# Problems in binder design: an antibody against a DUF2493 domain protein

An exposed phenylalanine, touched by both antibody chains, is the landmark of this site. It belongs to a DUF2493 domain-containing protein from a marine sediment metagenome, and the binder is an antibody Fv, a heavy-chain and a light-chain variable domain. Everything here, structures and outcomes alike, is computed, not measured in an assay; whether any of these designs really binds is unknown.

Target sequence: MKVGFTGTRQGMTDVQCARLELALKELGATEFHHGDCIGADFQAALIVQGMEGIKIVCHPPENPKFRANVPLRPGDTIFPTRHYIERNHDIVDACEHLLVAPLYNAETQRSGTWATYRYAVSRKLPITIIKR

Starting design: VH: EVKLHQSGAELVNPGASVKISCKAPGYGLLFAYVEWVKQRPGHGLEWIGEILPLKGRTNYNEKFKDKATFTADTSSNTAYMQLSSLTSDDSAVYYCAKGLSAYWGQGTTVTVSS VL: DIELTQSPSSMYASLGERVTITCKASQDVDDDVNWFQQKPGKSPKTLIYHASNSIDGVPSRFSGSGSGQDYSLIISSLEFEDMGIYYCLQYHYYPNTFGGGTKLELK

Computed backbone of the complex, before any changes:
């Protein structure tokens, strides 16, 4: 299963990290798409690198200040940089399931993470929220 | 809730050094920037710089490049700022912040005597 | 360095009044703006991050708006505990820079 991820530049709690790993196992993930951003993307990519049989696909942000630059393993891939809104749409459009790790459990107006969630809903993509 | 805890107040002599710690119990500091901010009495906020601990990536405000040094201990999940060659102009409250300044520490008052 | 110009530098306002504080950046900062409140003797408290996102535990009367170079903090109905100094911060370009602050006092 091709699984996409969206989270915040603030990062995940330890509980969210544990829930992410469990969700990837339950979904039978074979591909993991993330934004290569500091914070949650960085944490998630390192978690996936510790798991077996999951290819990582990197969708990096334009601003190098916010880029984590997670090292690529053999077989991993990377896309050209794009603006974060468009990059997040690309992640949703490439995947069969979206994992969402928000900063707070309540949906907010202009959150990039929740905007990606709403885009996935409009595309009828299955979603799991990785709650705090 | 995410809370940053800083080391306690320092009273030091001119010319000395001080090392301030910043820790987030129950949360990692390694994957996002830990930022440092200065506030002198009656003044606004000044960004000193930041560290991305797991990458060892540092970015200093040029004004503080010869004053401040950032380190982190990944095993203890702690970030540090050392201030060197202290003068009266360095007397201030120093804050750490995390997650692109989304979370703040309680501040550490440094007082340089005389 | 990106210059952030906050307006006004200080103001008086009445309880229940709508308050708007502005922050103008010298260039486009792509929504990488936060707003903080600082009460006397306290550390800064983040009210809004990334232009308009709420922080848990911050009253709903606080909101942020803007894009590009022009950002605003809005208090929909001023309360007594809202007295303090408000700062904006941009973190798109190095060095990160703060606005000069806005002192808000109750009439």
């Amino acid at each position: 299963m091709k699984v996409g991820f969206t989270g915040t530049r603030q990062g995940m709690t330890d509980v969210q990290c544990a829930r992410l790993e469990l969700a990837l196992k339950e979904l039978g993930a074979t591909e993991f798409h993330h934004g290569d951003c500091i914070g949650a993307d960085f944490q998630a990519a390192l978690i996936v690198q510790g798991m077996e049989g999951i290819k990582i696909v990197c969708h990096p942000p334009e601003n190098p200040k916010f880029r984590a630059n997670v090292p690529l393993r053999p077989g991993d891939t990377i896309f050209p940089t794009r603006h974060y809104i468009e990059r997040n749409h690309d992640i949703v459009d490439a995947c069969e399931h979206l994992l969402v790790a928000p900063l707070y459990n309540a949906e907010t107006q202009r959150s990039g993470t929740w905007a990606t969630y709403r885009y996935a809903v409009s595309r009828k993509l299955p979603i799991t929220i990785i709650k705090r | 809730e995410v809370k940053l805890h800083q080391s306690g107040a320092e009273l030091v002599n001119p010319g000395a050094s001080v090392k301030i710690s910043c820790k987030a119990p129950g949360y990692g500091l390694l994957f996002a920037y830990v930022e440092w901010v200065k506030q002198r009495p009656g003044h606004g906020l000044e960004w000193i710089g930041e560290i991305l601990p797991l990458k060892g990536r540092t970015n200093y405000n040029e004004k503080f490049k010869d004053k401040a040094t950032f380190t982190a201990d990944t095993s203890s999940n702690t970030a540090y700022m050392q201030l060197s060659s202290l003068t009266s102009d360095d007397s201030a409250v120093y804050y750490c912040a995390k997650g692109l300044s989304a979370y703040w520490g309680q501040g550490t008052t440094v007082t340089v005597s005389s | 360095d990106i210059e952030l110009t906050q307006s006004p530098s200080s103001m008086y306002a009445s309880l229940g009044e709508r308050v708007t504080i502005t922050c103008k950046a010298s260039q486009d900062v792509d929504d990488d703006v936060n707003w903080f409140q600082q009460k006397p003797g306290k550390s800064p408290k983040t009210l809004i991050y990334h232009a308009s996102n709420s922080i848990d535990g911050v009253p709903s009367r606080f909101s942020g708006s803007g894009s590009g170079q022009d950002y605003s903090l809005i208090i929909s109905s001023l309360e007594f505990e809202d007295m303090g100094i408000y700062y904006c911060l941009q973190y798109h370009y190095y060095p990160n820079t703060f606005g000069g602050g806005t002192k808000l006092e109750l009439k």

Residues are numbered sequentially along each chain shown, not by an antibody scheme. The landmark is the target's Phe66. In the starting model, heavy-chain Leu100, light-chain Asp32 and light-chain Tyr91 all pack on it. Nearby, the target offers a greasy patch (Ile38, Phe42, Leu46) that faces the heavy chain, and basic residues (Arg9, Lys65, Arg110) within reach of polar and acidic groups. Light-chain Asp32 forms a salt bridge with the target's Arg9, and light-chain Asp31 forms one with Arg110. Each problem below changes one residue in the best design so far and asks what happens to predicted binding.

1. Light-chain His92 sits in CDR-L3, beside the target's Asn63. Is H92N, made in the starting design, worth it for binding? Result: Not for binding; no real change is expected, and the starting design stays the best so far. The histidine's backbone and its side chain both hydrogen-bond to Asn63. Asparagine keeps only the backbone bond. The side-chain bond probably adds little here, since losing it makes no clear difference.

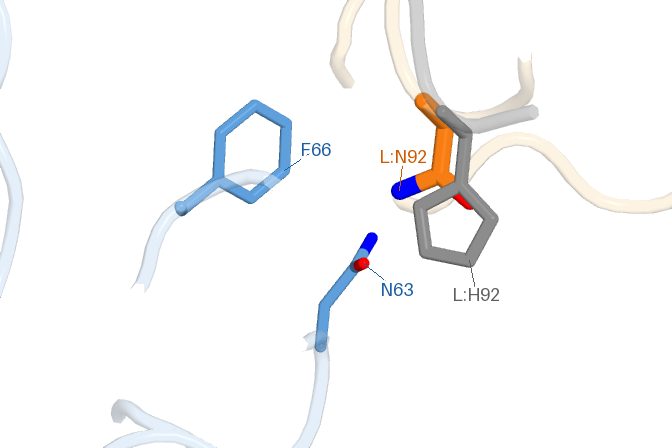
Light-chain H92N near the target's Asn63 and Phe66, with the old side chain in gray, the new one in orange and the target's residues in blue. Only one of the repeated predictions is pictured each time, with dashes for its possible hydrogen bonds; the text goes by what most predictions agree on, which may be fewer bonds.

2. Light-chain Ser54 lies in CDR-L2, at the margin of the interface. In the computational model, does S54L tighten or loosen the complex with the target? Result: Neither; predicted binding is about the same, and the starting design remains the best so far. Serine only grazes the target's Tyr104, and leucine does no more. A larger, greasier side chain can help only if it finds a surface to cover, and this one apparently does not.

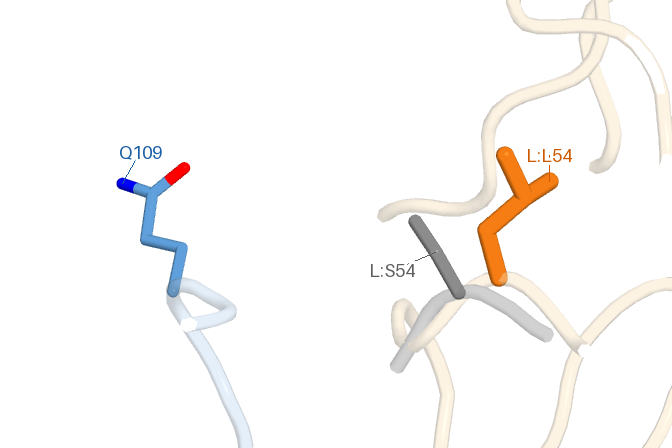
Light-chain S54L, shown with the target's Gln109.

3. Heavy-chain Ala102 is in CDR-H3, close to the target's Gln10. True or false: A102I would cost the binder some of its binding to the target. Result: False; a plain gain in binding is predicted over the starting design, so A102I is carried forward. Alanine has only slight contact with Gln10, whereas isoleucine packs against it. The likely reason is size: the longer side chain covers more of the target, including the carbon-rich part of the glutamine.

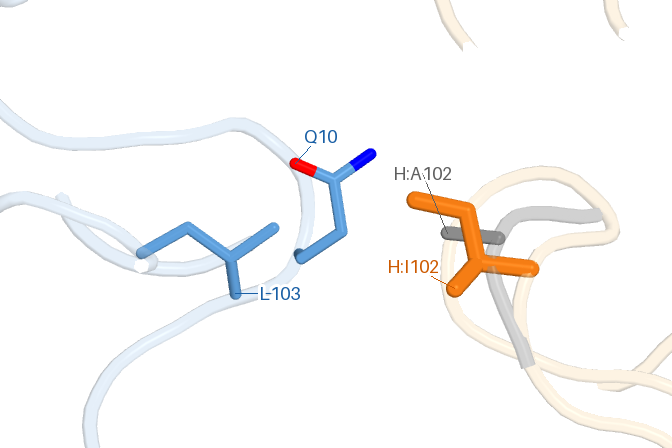
Heavy-chain A102I, shown with the target's Gln10 and Leu103.

4. Heavy-chain Gly99, also in CDR-H3, is now tested in the design carrying A102I. Is G99Q worth it? Result: Probably not; binding is predicted to fall by a large margin, and the mutation is dropped. Glycine's backbone hydrogen-bonds to the target's Gln10. Glutamine bonds to the backbone of Gln10 through its side chain instead, and packs on that residue too. Light-chain Tyr49 also gains packing on the target's Tyr104. Against this, light-chain Asp32 loses its packing on Phe66, and light-chain His50 loses a hydrogen bond to the backbone of Arg110. Perhaps the bulkier side chain disturbs its neighbors, at a cost its own new contacts do not repay.

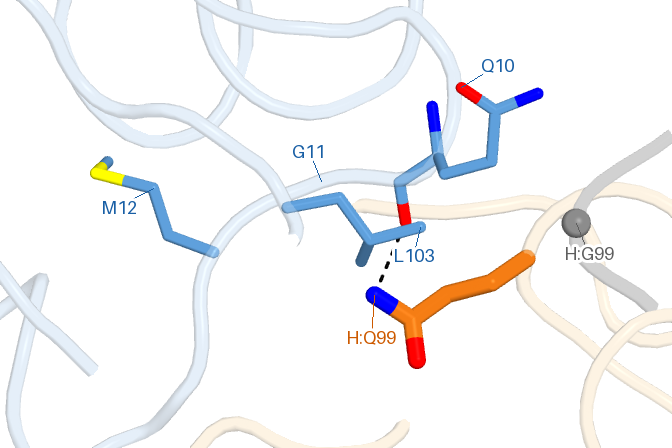
Heavy-chain G99Q, shown with the target's Gln10, Gly11, Met12 and Leu103.

5. Light-chain Asp32, in CDR-L1, faces the target's Arg9 and Phe66. In the computational model, does D32T tighten or loosen the complex? Result: It loosens the complex; a plain loss is predicted against the best design so far, which stays as it was. Aspartate makes a salt bridge with Arg9 and packs on Phe66. Threonine has no charge to offer the arginine and keeps only a faint contact with the phenylalanine. Light-chain Ala51 picks up packing on Arg110, but that does not make up the difference. The lost charge pairing is a likely cause, though the weaker packing may contribute.

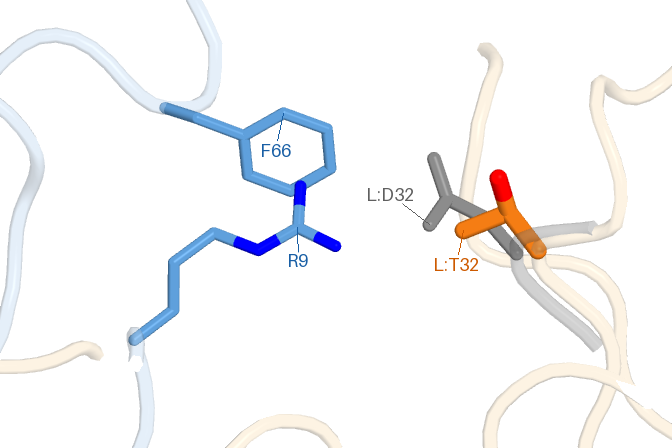
Light-chain D32T, shown with the target's Arg9 and Phe66.

6. Light-chain Tyr49 is a framework residue that reaches the target's Leu103. True or false: Y49F would cost the binder some of its binding. Result: False; binding is predicted to be retained, at about the same level, so the best design so far does not change. Both side chains pack on Leu103. Phenylalanine is tyrosine without the hydroxyl, so the aromatic ring is probably what matters in this contact.

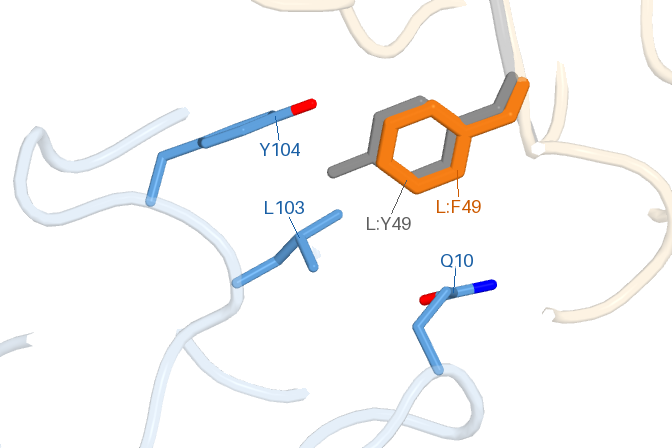
Light-chain Y49F, shown with the target's Gln10, Leu103 and Tyr104.

7. Light-chain Asp56 is in CDR-L2, against the target's Tyr104. Is D56G worth it for binding? Result: Probably not; a plain fall in binding is predicted, and the mutation is not kept. Aspartate packs on Tyr104, while glycine, which has no side chain, hardly meets it. The loss of that contact is the simplest explanation, although glycine can also make a loop more flexible.

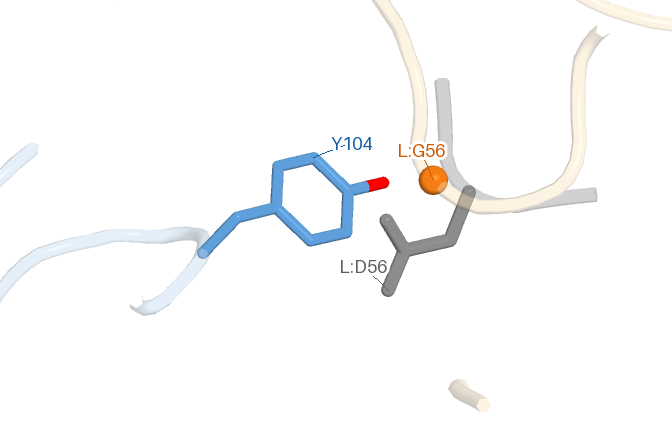
Light-chain D56G, shown with the target's Tyr104.

8. Heavy-chain Tyr27 is in CDR-H1, at the edge of the site. In the computational model, does Y27L tighten or loosen the complex? Result: Neither; predicted binding is about the same, and the best design so far stands. In that design the tyrosine makes only slight contact with the target's Gln43. Leucine packs on Asp14 instead. A greasy side chain beside a charged one is a poor chemical match, which may be why the extra contact brings no gain.

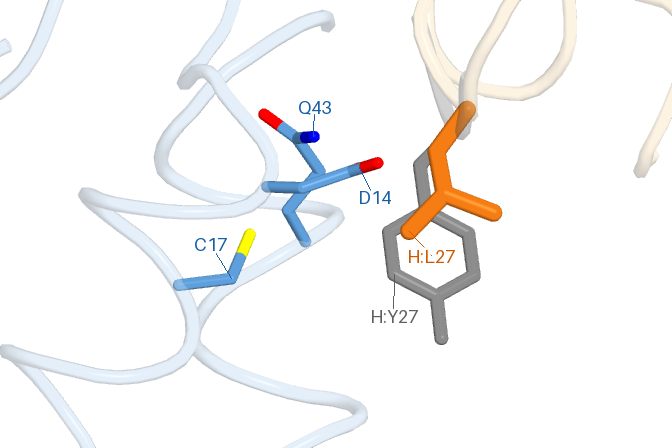
Heavy-chain Y27L, shown with the target's Asp14, Cys17 and Gln43.

9. Light-chain Ser54 returns, now with an aromatic replacement. True or false: S54Y would cost the binder some of its binding to the target. Result: False; binding is expected to hold at about the same level, with no improvement to carry forward. Serine makes only marginal contact with Tyr104, and so does tyrosine. With leucine giving the same answer earlier, this position seems too far out for added bulk to matter.

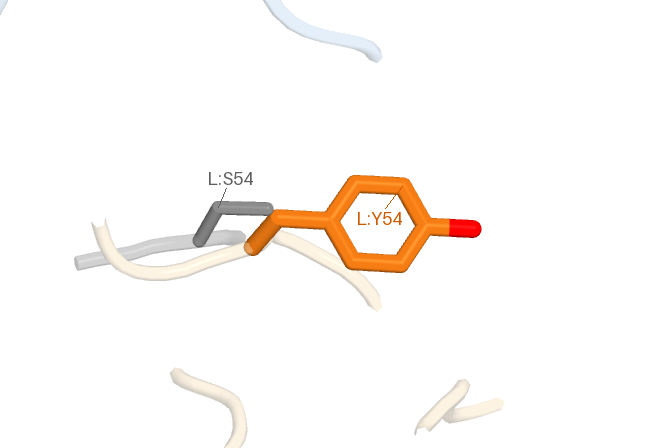
Light-chain S54Y, where no target residue is close enough to be drawn.

10. Heavy-chain Ala32, in CDR-H1, lies near the target's Arg9. Is A32V worth making in the design that carries A102I? Result: Probably, yes; a plain gain in binding is predicted, and A32V joins A102I in the best design so far. Alanine has only a light contact with Arg9, while valine packs on Gln10. The added bulk is modest, and it probably fills space beside the target without crowding it.

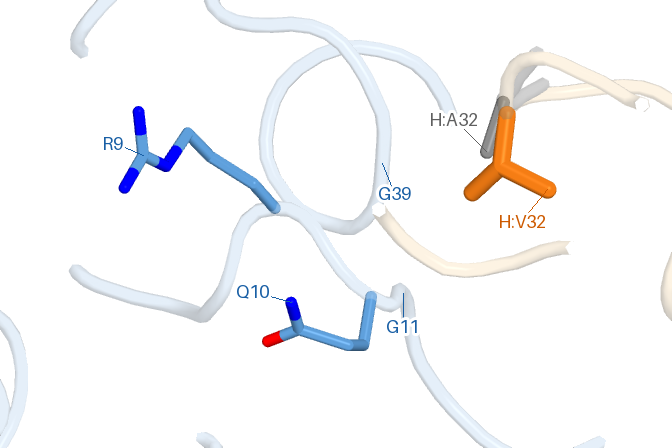
Heavy-chain A32V, shown with the target's Arg9, Gln10, Gly11 and Gly39.

11. Heavy-chain Leu54 is in CDR-H2, over the target's Phe42. In the computational model, does L54R tighten or loosen the complex? Result: Neither; the prediction is about level with the best design so far, which is kept. Leucine packs on Phe42, and so does arginine. Arginine's long carbon chain and flat charged end can both lie against an aromatic ring, so it plausibly stands in for the leucine.

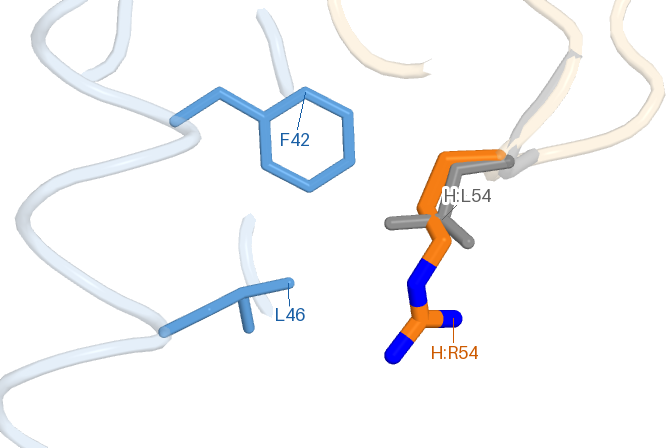
Heavy-chain L54R, shown with the target's Phe42 and Leu46.

12. Light-chain Asp32 is tested again, this time with its charge kept. True or false: D32E would cost the binder some of its binding. Result: False; binding is predicted to stay about the same, and the aspartate version remains the best so far. Glutamate preserves both the salt bridge with Arg9 and the packing on Phe66. Set beside the loss with threonine, this suggests that the negative charge matters more than the exact length of the side chain.

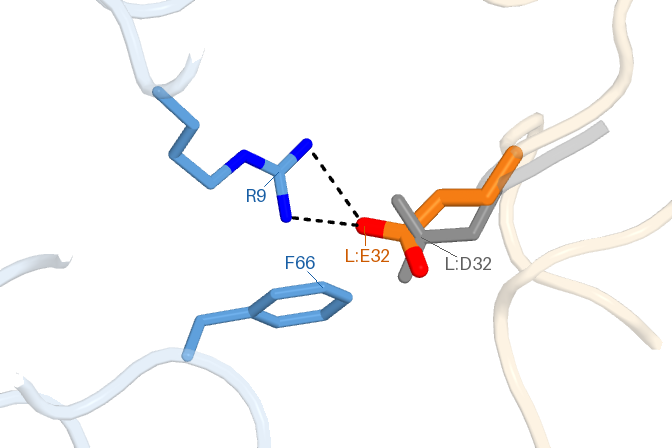
Light-chain D32E, shown with the target's Arg9 and Phe66.

13. Light-chain H92N is repeated, now in the design carrying A102I and A32V. Is it worth it on this new background? Result: Not for binding; no real change is expected, and His92 stays. Here the histidine only lightly touches Asn63, Lys65 and Phe66, and asparagine gains a backbone hydrogen bond to Asn63. Even so, the prediction does not move, which again suggests a position with little influence.

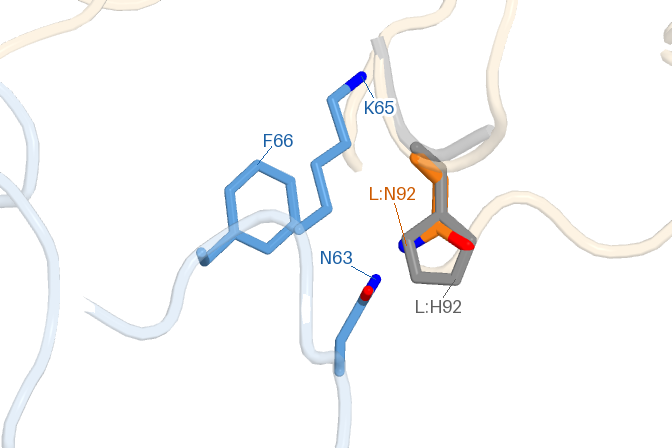
Light-chain H92N in the later design, shown with the target's Asn63, Lys65 and Phe66.

14. Heavy-chain Tyr33, in CDR-H1, meets the target's Ile38 and Lys65. In the computational model, does Y33L tighten or loosen the complex? Result: Neither; predicted binding is about the same, and the tyrosine is kept. Tyrosine packs on Ile38, and its side chain hydrogen-bonds to the backbone of Lys65. Leucine gives up that bond but packs on both residues. Meanwhile, heavy-chain Arg57 swaps a hydrogen bond to the backbone of Ala68 for one to the backbone of Lys65. The gains and losses appear to balance.

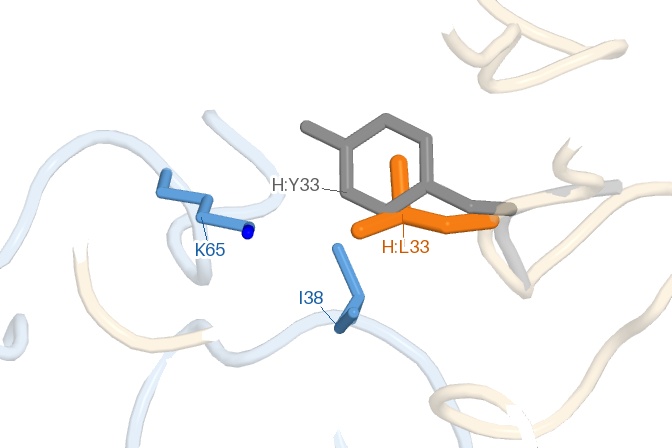
Heavy-chain Y33L, shown with the target's Ile38 and Lys65.

15. Heavy-chain Leu100 is in CDR-H3, against the target's Arg9 and Phe66. True or false: L100G would cost the binder some of its binding. Result: True; a large loss of binding is predicted, and the mutation is rejected. Leucine packs on both target residues, while glycine keeps no steady contact with the target. Light-chain His50 also loses its hydrogen bond to the backbone of Arg110. Removing a greasy side chain from beside an exposed phenylalanine is the likely main cost.

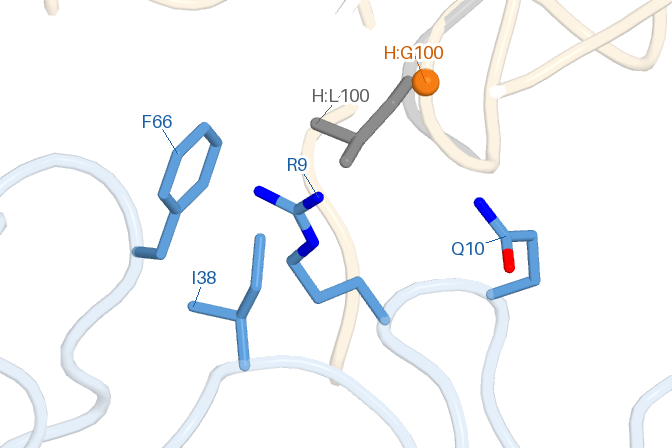
Heavy-chain L100G, shown with the target's Arg9, Gln10, Ile38 and Phe66.

The overall best is the design with heavy-chain A32V/A102I, predicted to bind better than the starting design by a plain margin. The model is confident about how it sits on the target.

Final design: VH: EVKLHQSGAELVNPGASVKISCKAPGYGLLFVYVEWVKQRPGHGLEWIGEILPLKGRTNYNEKFKDKATFTADTSSNTAYMQLSSLTSDDSAVYYCAKGLSIYWGQGTTVTVSS VL: DIELTQSPSSMYASLGERVTITCKASQDVDDDVNWFQQKPGKSPKTLIYHASNSIDGVPSRFSGSGSGQDYSLIISSLEFEDMGIYYCLQYHYYPNTFGGGTKLELK

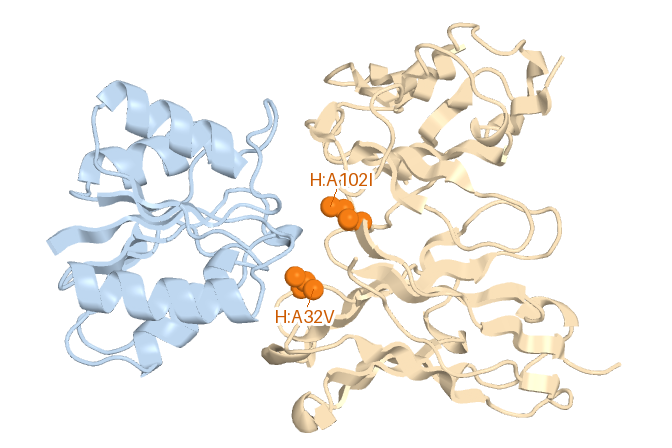
The whole final complex, with the target in pale blue, the binder in pale orange, and the side chains that differ from the starting design as orange spheres.

What does this target want from a binder? Around Phe66 and Arg9, the predictions favor a greasy side chain at heavy-chain 100, where glycine is very costly, and an acidic one at light-chain 32, where aspartate and glutamate serve equally but threonine does not. Around Gln10, they favor medium-sized greasy side chains at heavy-chain 32 and 102, each of which helped when added alone to the best design of the moment. Heavy-chain 99 is best left as glycine; glutamine was the only replacement tried, so the verdict on other side chains is open. Light-chain 56 should keep a side chain that can pack on Tyr104, as aspartate does.

Other positions are more forgiving. Light-chain 49 accepts either aromatic ring tried, heavy-chain 54 accepts leucine or arginine over Phe42, and heavy-chain 33 accepts tyrosine or leucine. Changes at heavy-chain 27 and at light-chain 54 and 92 made no clear difference, so they are poor places to look for tighter predicted binding. Heavy-chain Phe31 and Lys55 and light-chain Asp31 also make contacts in the final model, but they were never varied, so their importance is untested. The broader lesson is to avoid judging a mutation by its own new contacts alone: G99Q gains some and is still predicted to be much worse.